User: The target is a plasmid stabilization protein from the Telluria group. Its site spans a strand near the N-terminus and neighboring helices, and the binder is an antibody Fv.

Target sequence: MRYKVRLADTARADIAELVAYVRQSFGEQAAHTTFKQLQAKFKLLHANPDLGAPLPQLQMLMVTQYRSYVIAPHTRFIYEIEENEKTIFMHLVYGARQDFESVCFSRLARAK

Starting Fv: VH: QVQLQESGPGLVAPSQSLSITCTVSGFSLRDNGVNWVRQPPGKGLEWLGMIYLNGLIYYNSALKSRLSISKDNSKSQVFLKMNSLHTDDTARYYCARLRDDDSAYWGQGTTLTVSS VL: DIVLTQSPASLSASVGETVTITCRASGNIDDFLAWYQQKQGKSPQLLVYYADDRKDGVPSRFSGSGSGTQYSLKINSLQPDDFGSYYCQHQDILGITFGGGTKLEIK

Co-folded model of the target and the binder:
Amino acid sequence: MRYKVRLADTARADIAELVAYVRQSFGEQAAHTTFKQLQAKFKLLHANPDLGAPLPQLQMLMVTQYRSYVIAPHTRFIYEIEENEKTIFMHLVYGARQDFESVCFSRLARAK
Amino acid sequence: QVQLQESGPGLVAPSQSLSITCTVSGFSLRDNGVNWVRQPPGKGLEWLGMIYLNGLIYYNSALKSRLSISKDNSKSQVFLKMNSLHTDDTARYYCARLRDDDSAYWGQGTTLTVSS
Amino acid sequence: DIVLTQSPASLSASVGETVTITCRASGNIDDFLAWYQQKQGKSPQLLVYYADDRKDGVPSRFSGSGSGTQYSLKINSLQPDDFGSYYCQHQDILGITFGGGTKLEIK
Repeated sequence: MRYKVRLADTARADIAELVAYVRQSFGEQAAHTTFKQLQAKFKLLHANPDLGAPLPQLQMLMVTQYRSYVIAPHTRFIYEIEENEKTIFMHLVYGARQDFESVCFSRLARAK
Repeated sequence: QVQLQESGPGLVAPSQSLSITCTVSGFSLRDNGVNWVRQPPGKGLEWLGMIYLNGLIYYNSALKSRLSISKDNSKSQVFLKMNSLHTDDTARYYCARLRDDDSAYWGQGTTLTVSS
Repeated sequence: DIVLTQSPASLSASVGETVTITCRASGNIDDFLAWYQQKQGKSPQLLVYYADDRKDGVPSRFSGSGSGTQYSLKINSLQPDDFGSYYCQHQDILGITFGGGTKLEIK
């Protein structure tokens, strides 16, 4: 079953920052490789929207619509599934060194 | 209501610089990026660059040595500057809020003529 | 960089005909492709996004299809208001690319 993948502006900015960091730190070829890996992960979600897991931290707070999908050891997509429109809405991309709860509440509240 | 409006000089001599201002309303530049696109008379659309909400900028690789994009969030303005103009830069210049979904808003464009 | 090759460059057709415009990407773009219509003197207008999703308000006679590197826009039962230029567009986080355009003229 195929779902559309749509990105919030903040998620788009997060990805752009990641790619720009890789370009600055490791060069243009590394940035292209990183971007291709991200596209592959989007394609997997496009075909399999349930690949991400519910977020236990948010479930404890009665927030149950969001899922987390690991795209690299330190990087995750946070998204929700809109079944009526067959759409995955990508809210943010975050790294392992960020405060998970703070990033999720700040970004998801702002993205709504 | 989302709107974008371009304002530019109209006519510029070769070798000089272009400055075009995009004034936006109905959305915040703190939360949205903006693209620049041009169209020479009778020709197709050419993307020039974009500025993201967080200030990151990407340029058309063929033109990046001559382009500069910036913004002022408080004035709701995005700026395009292009140096070393030549007659091939004659075009209609658009600013647009373009996304990979059903949200696409274009300004009406402003015409630049590069001529002696 | 992705290059979009659009064909045909120009096309003449009669009202009521069905036409197809194609867009070939130089590499896999994973359905990140949109179609725009531009009438003379006007800004481009979005018709289709994500390869096959029609924007609200766009007539159902417009349909997008394709995957990978090959994409098409089909216009069934051509109407007089459909003439103008059509562009495919690929957008990723690094930038935007447009096809060369197709000028659709009514016979």

How should I read the comparisons?

Advisor: All structures and outcomes are computed, with no experimental confirmation. Each mutant is compared with the parent, the best design so far. Binder residues are marked HC (heavy chain) or LC (light chain), and unmarked residues are the target's. Numbering is sequential along each chain.

User: What does HC Leu53Asp + LC Ile93Phe do?

Advisor: HC Leu53 rests against Asp9 and Ala13, and LC Ile93 against Ile15, Val19 and Phe35. The mutant ranks lower. Its pose is too uncertain to interpret, though a carboxylate near Asp9 could be repelled.

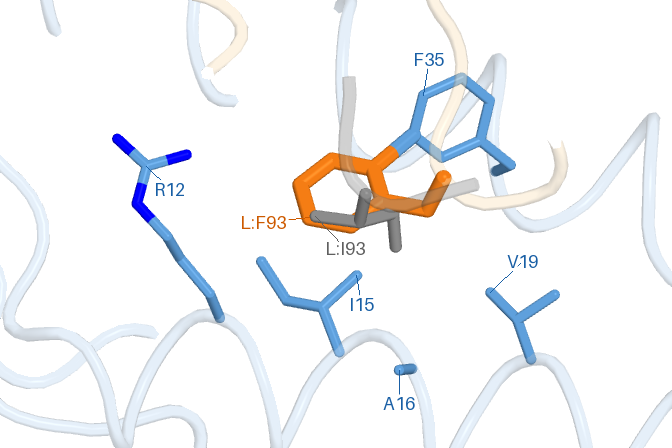
LC Ile93Phe is shown with the old side chain gray, the new one orange, and target residues including Ile15, Val19 and Phe35 blue. Dashes in these pictures mark polar contacts in a single prediction; the text goes by what most predictions agree on, which may be fewer bonds.

User: And HC Asn32Phe + LC Tyr49Phe?

Advisor: HC Asn32 grazes Asp9, and the framework residue LC Tyr49 grazes Lys4. The ranking is essentially unchanged. HC Phe32 lies against Asp9 and LC Phe49 brushes Arg6, while gains and losses elsewhere may cancel.

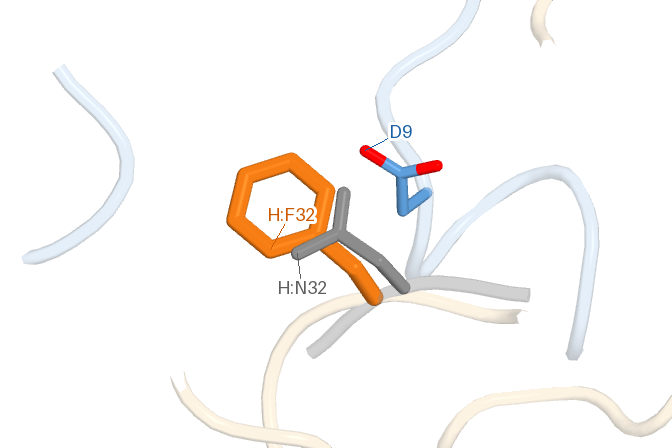
HC Asn32Phe is shown beside Asp9.

User: What about HC Gly33Asn + LC Phe32Asn?

Advisor: HC Gly33 scarcely reaches Asp9, and LC Phe32 only skims Val5. Predicted affinity increases greatly, and this mutant becomes the parent. HC Asn33 contacts Asp9 and hydrogen-bonds to it through its own backbone, while LC Asn32 has no lasting target contact. Anchoring CDR-H1 may help, as may removing the LC ring, but their contributions cannot be separated.

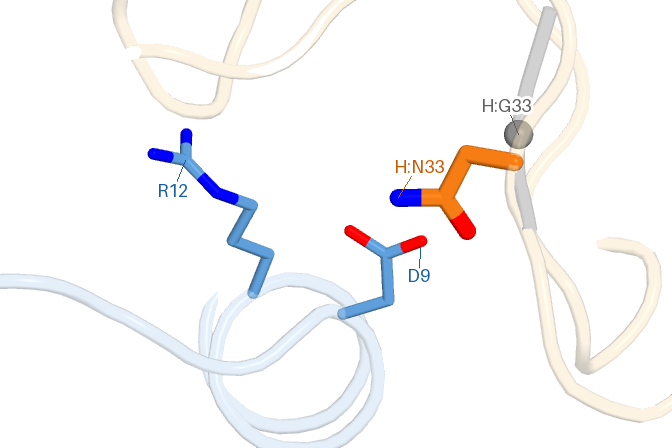
HC Gly33Asn appears with Asp9 and Arg12.

User: How does HC Ser103Leu fare?

Advisor: HC Ser103, in CDR-H3, makes no consistent target contact. The swap is computed to be unfavorable. Leucine makes none either, but HC Asp101 loses its salt bridge to Arg6, suggesting that the added bulk disturbs the loop.

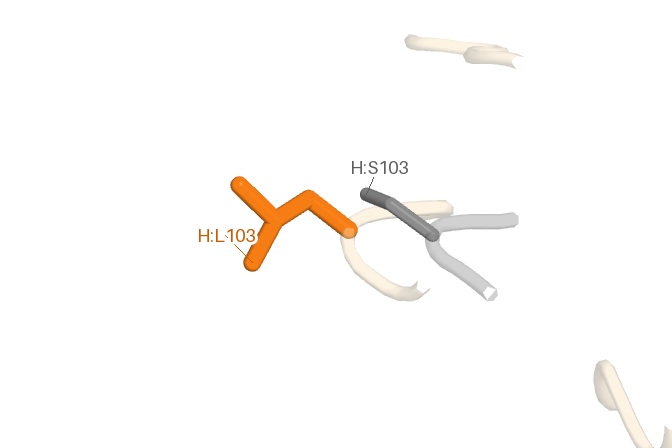
HC Ser103Leu has no target residue near enough to draw.

User: What happens with HC Leu53Glu + HC Arg99Ile?

Advisor: HC Leu53 covers Asp9, Thr10 and Ala13, and HC Arg99 forms a salt bridge with Asp9. This mutant ranks far lower. No reliable pose emerges, but removing Asp9's positive partner while adding a nearby acid is a plausible cause.

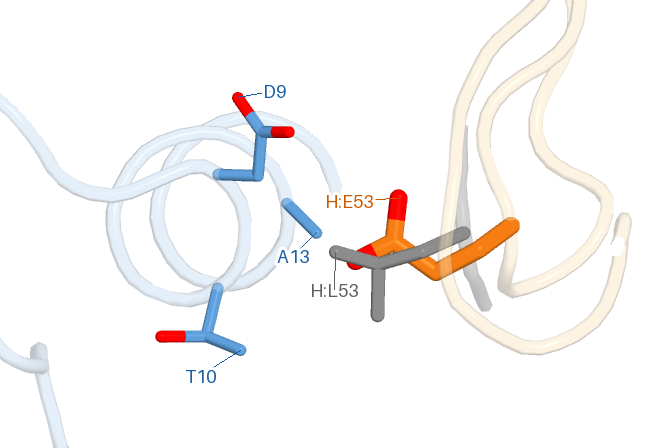
HC Leu53Glu is drawn with Asp9, Thr10 and Ala13.

User: And HC Asp101Ser + LC Asp52Asn?

Advisor: HC Asp101 pairs with Arg6, whereas LC Asp52 has no stable target partner. The mutant underperforms in silico. HC Ser101 lets go of the target, LC Asn52 hydrogen-bonds to Lys4, and LC Asp53 picks up Arg6. These gains may not repay the loss of two acids near a basic strand.

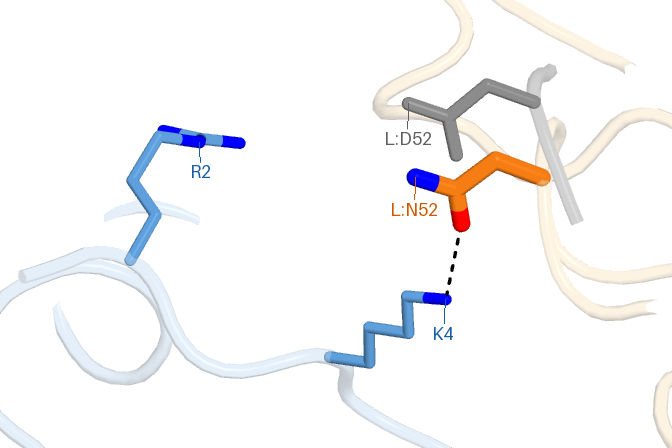
LC Asp52Asn appears with Arg2 and Lys4.

User: What about HC Asn33Gly + HC Asn54Lys?

Advisor: HC Asn33 holds Asp9, and HC Asn54 lightly touches Ala13 and Glu17. Predicted affinity decreases. Glycine hardly meets Asp9, and lysine forms a salt bridge with Glu17 but approaches Arg107. The lost hydrogen bond, repulsion from Arg107 or both could be responsible.

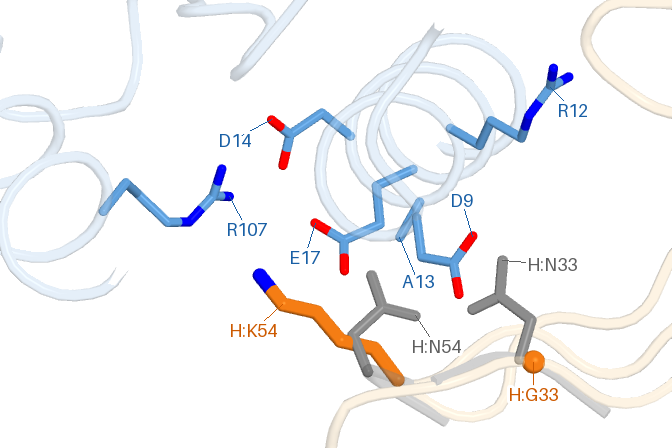
HC Asn33Gly + HC Asn54Lys is shown with target residues including Asp9, Glu17 and Arg107.

User: How does LC Ile93Trp compare?

Advisor: LC Ile93, in CDR-L3, touches Arg12, Ile15, Ala16 and Phe35. The mutant ranks about level with the parent. Tryptophan reaches Leu7, Ile15, Phe35, Leu38, Gln39 and Phe42, so this largely hydrophobic patch seems to accept extra bulk without rewarding it.

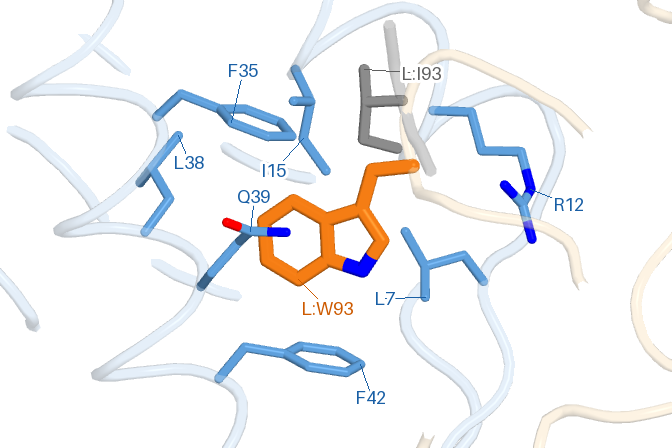
LC Ile93Trp sits among target residues including Leu7, Ile15, Phe35 and Phe42.

User: And HC Tyr52Glu + HC Asp100Tyr?

Advisor: HC Tyr52 lies across Arg12, Ala13 and Ala16, while HC Asp100 pairs with Arg12. The combination is computed to be strongly unfavorable. HC Glu52 takes over the Arg12 salt bridge and HC Tyr100 meets Leu7, but the pose shifts and HC Asn33 loses Asp9. Apparently the acid and the ring cannot simply trade places.

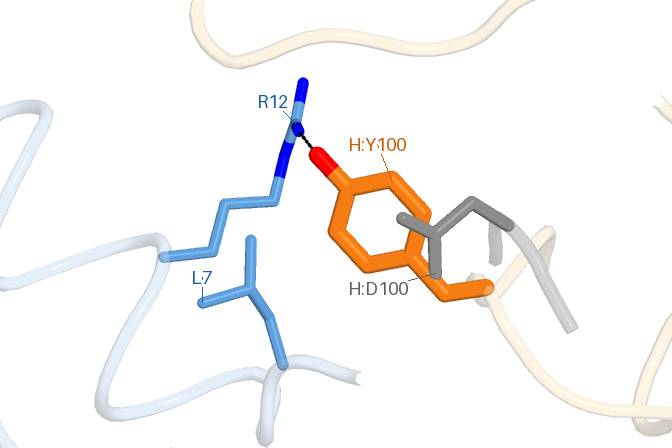
HC Asp100Tyr is drawn with Leu7 and Arg12.

User: What does HC Leu53Thr do?

Advisor: HC Leu53, in CDR-H2, spans Asp9, Thr10 and Ala13. This mutant ranks lower. Threonine keeps the first two but misses Ala13, probably because it is too short to cover this stretch of helix.

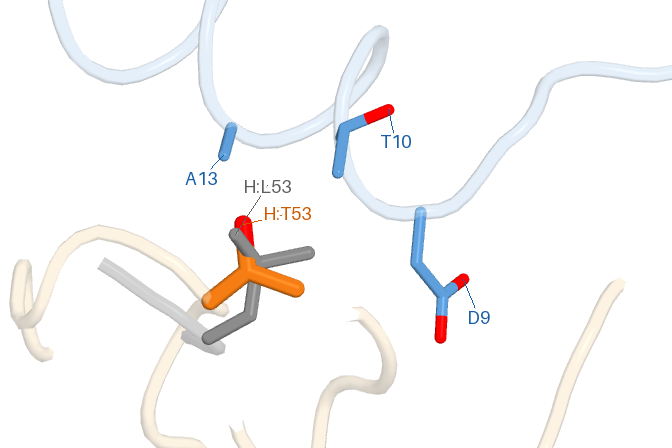
HC Leu53Thr appears beside Asp9, Thr10 and Ala13.

User: And HC Asp100Glu?

Advisor: HC Asp100 forms a salt bridge with Arg12. With glutamate, predicted affinity decreases. The bridge survives, so the contacts do not explain the drop, though a longer, more flexible side chain may cost more to hold in place.

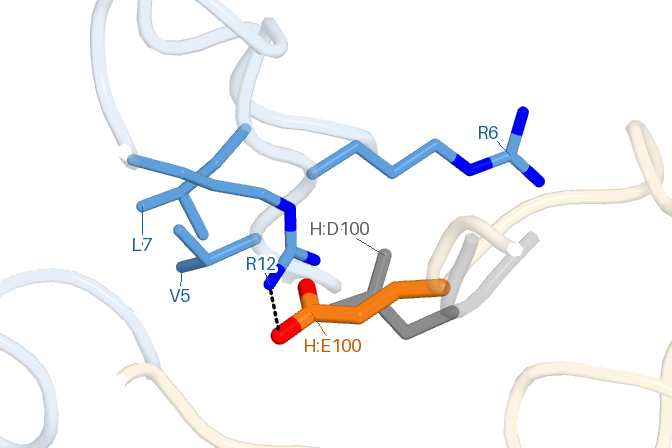
HC Asp100Glu is shown with Val5, Arg6, Leu7 and Arg12.

User: How does HC Tyr58Ser fare?

Advisor: HC Tyr58 leans on Ala16 and hydrogen-bonds to its backbone. The mutant outperforms the parent in silico and replaces it. Serine has no persistent target contact, which leaves the gain unexplained. Perhaps removing the ring lets neighboring loops settle better.

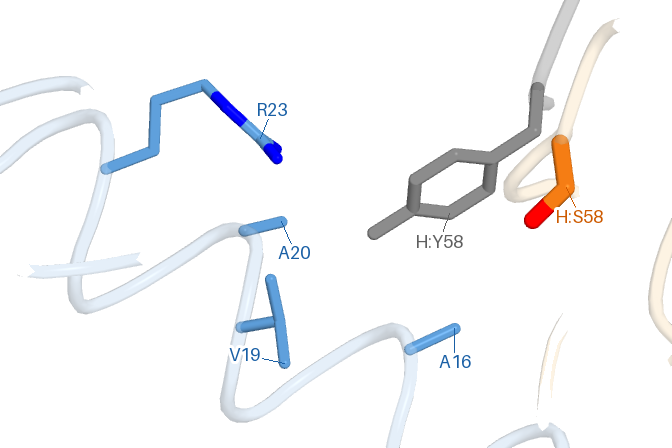
HC Tyr58Ser is drawn with Ala16, Val19, Ala20 and Arg23.

User: What about HC Asn54Tyr?

Advisor: HC Asn54 now touches Ala13 and hydrogen-bonds to its backbone. The swap is computed to be roughly neutral. Tyrosine still touches Ala13 and bonds to Arg107 instead, possibly an even exchange.

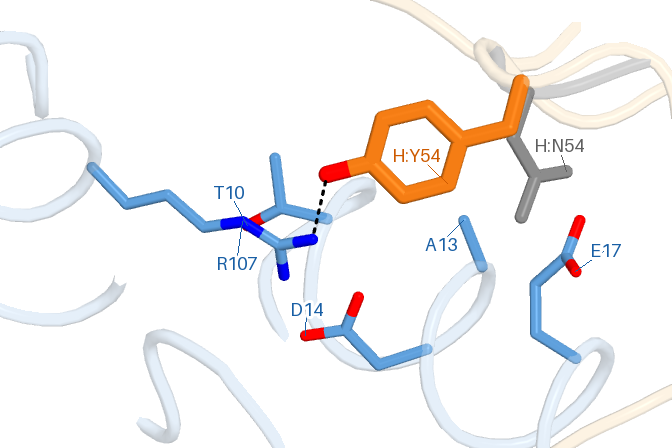
HC Asn54Tyr appears with target residues including Ala13, Glu17 and Arg107.

User: And HC Asp100Leu + LC Asp30Asn?

Advisor: HC Asp100 touches Arg6 and pairs with Arg12, while LC Asp30 pairs with Arg2 and Lys43 and touches His46. The mutant underperforms in silico. Leucine lies against Leu7 and Arg12, and asparagine against Lys43 and His46. Neutral contact seems a poor substitute for those salt bridges, although neither swap can be blamed alone.

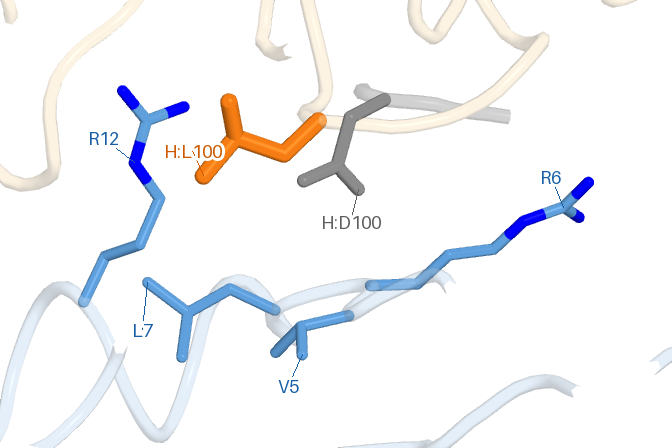
HC Asp100Leu is shown near Val5, Arg6, Leu7 and Arg12.

User: What does HC Leu56Tyr do?

Advisor: HC Leu56 rests on Ala16 and Glu17. Predicted affinity holds about steady. Tyrosine contacts Glu17 and Ala20, apparently trading one small patch of helix for another.

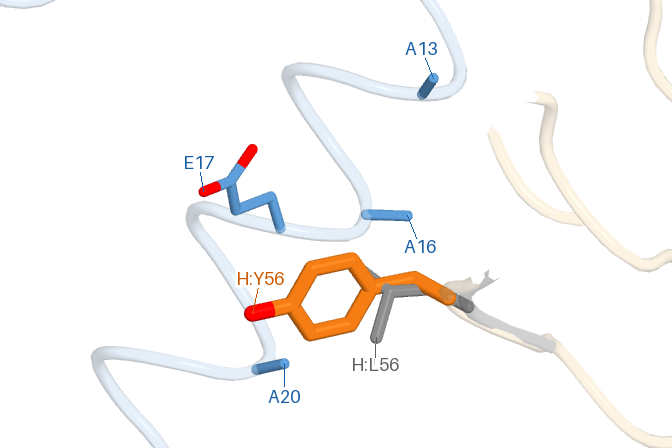
HC Leu56Tyr is drawn with Ala13, Ala16, Glu17 and Ala20.

User: How about HC Leu56Ile + HC Arg99Lys?

Advisor: HC Leu56 contacts Ala16 and Glu17, and HC Arg99 pairs with Asp9. The ranking hardly moves. Both replacements keep those contacts, probably because they preserve hydrophobicity and positive charge, respectively.

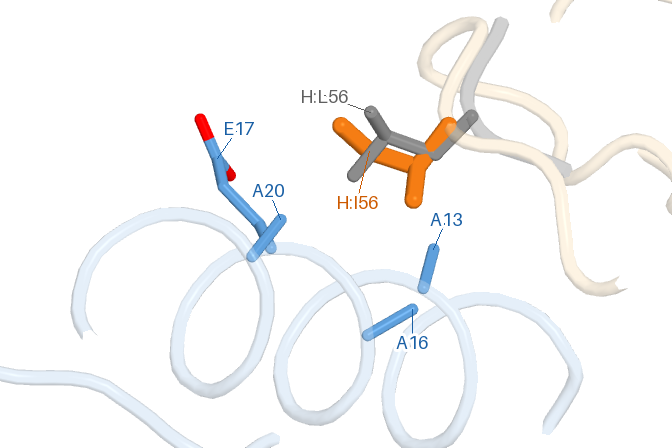
HC Leu56Ile appears alongside Ala13, Ala16, Glu17 and Ala20.

User: And HC Tyr52Leu?

Advisor: HC Tyr52 covers Arg12, Ala13 and Ala16. In silico, the mutant performs much like the parent. Leucine covers the same residues, suggesting that nonpolar surface matters more here than the ring or hydroxyl.

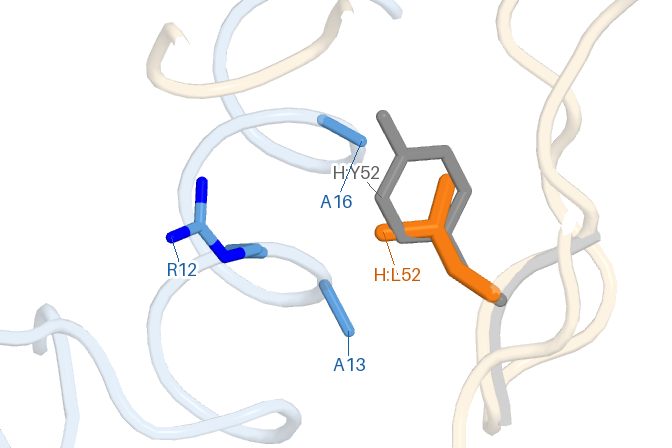
HC Tyr52Leu is shown with Arg12, Ala13 and Ala16.

User: Which design ranks highest overall?

Advisor: The one carrying HC Gly33Asn + HC Tyr58Ser + LC Phe32Asn. It ranks far higher than the start, and its interface is predicted with confidence.

Final Fv: VH: QVQLQESGPGLVAPSQSLSITCTVSGFSLRDNNVNWVRQPPGKGLEWLGMIYLNGLISYNSALKSRLSISKDNSKSQVFLKMNSLHTDDTARYYCARLRDDDSAYWGQGTTLTVSS VL: DIVLTQSPASLSASVGETVTITCRASGNIDDNLAWYQQKQGKSPQLLVYYADDRKDGVPSRFSGSGSGTQYSLKINSLQPDDFGSYYCQHQDILGITFGGGTKLEIK

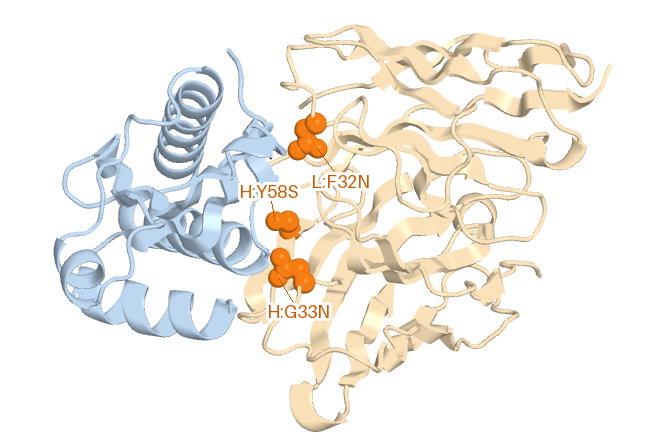
The whole complex shows the target in pale blue, the binder in pale orange, and side chains that differ from the start as orange spheres.

User: What does this target want from a binder?

Advisor: The predictions favor acids facing its basic residues: HC Asp100 at Arg12, HC Asp101 at Arg6, LC Asp30 at Arg2 and Lys43, and LC Asp53 at Lys4. Around Asp9, they favor arginine or lysine at HC 99 and asparagine at HC 33, whose gain is seen only together with LC Asn32.

Along the helices, they favor nonpolar cover from HC Leu53, tyrosine or leucine at HC 52, and hydrophobic side chains at HC 56 and LC 93, with LC Leu94 alongside. At HC 58, small serine is preferred to tyrosine.

They argue against threonine at HC 53, glutamate at HC 100 and leucine at HC 103. Paired swaps also caution against placing an acid at HC 53 or neutralizing the aspartates that form salt bridges. Added contacts alone do not reliably raise predicted affinity.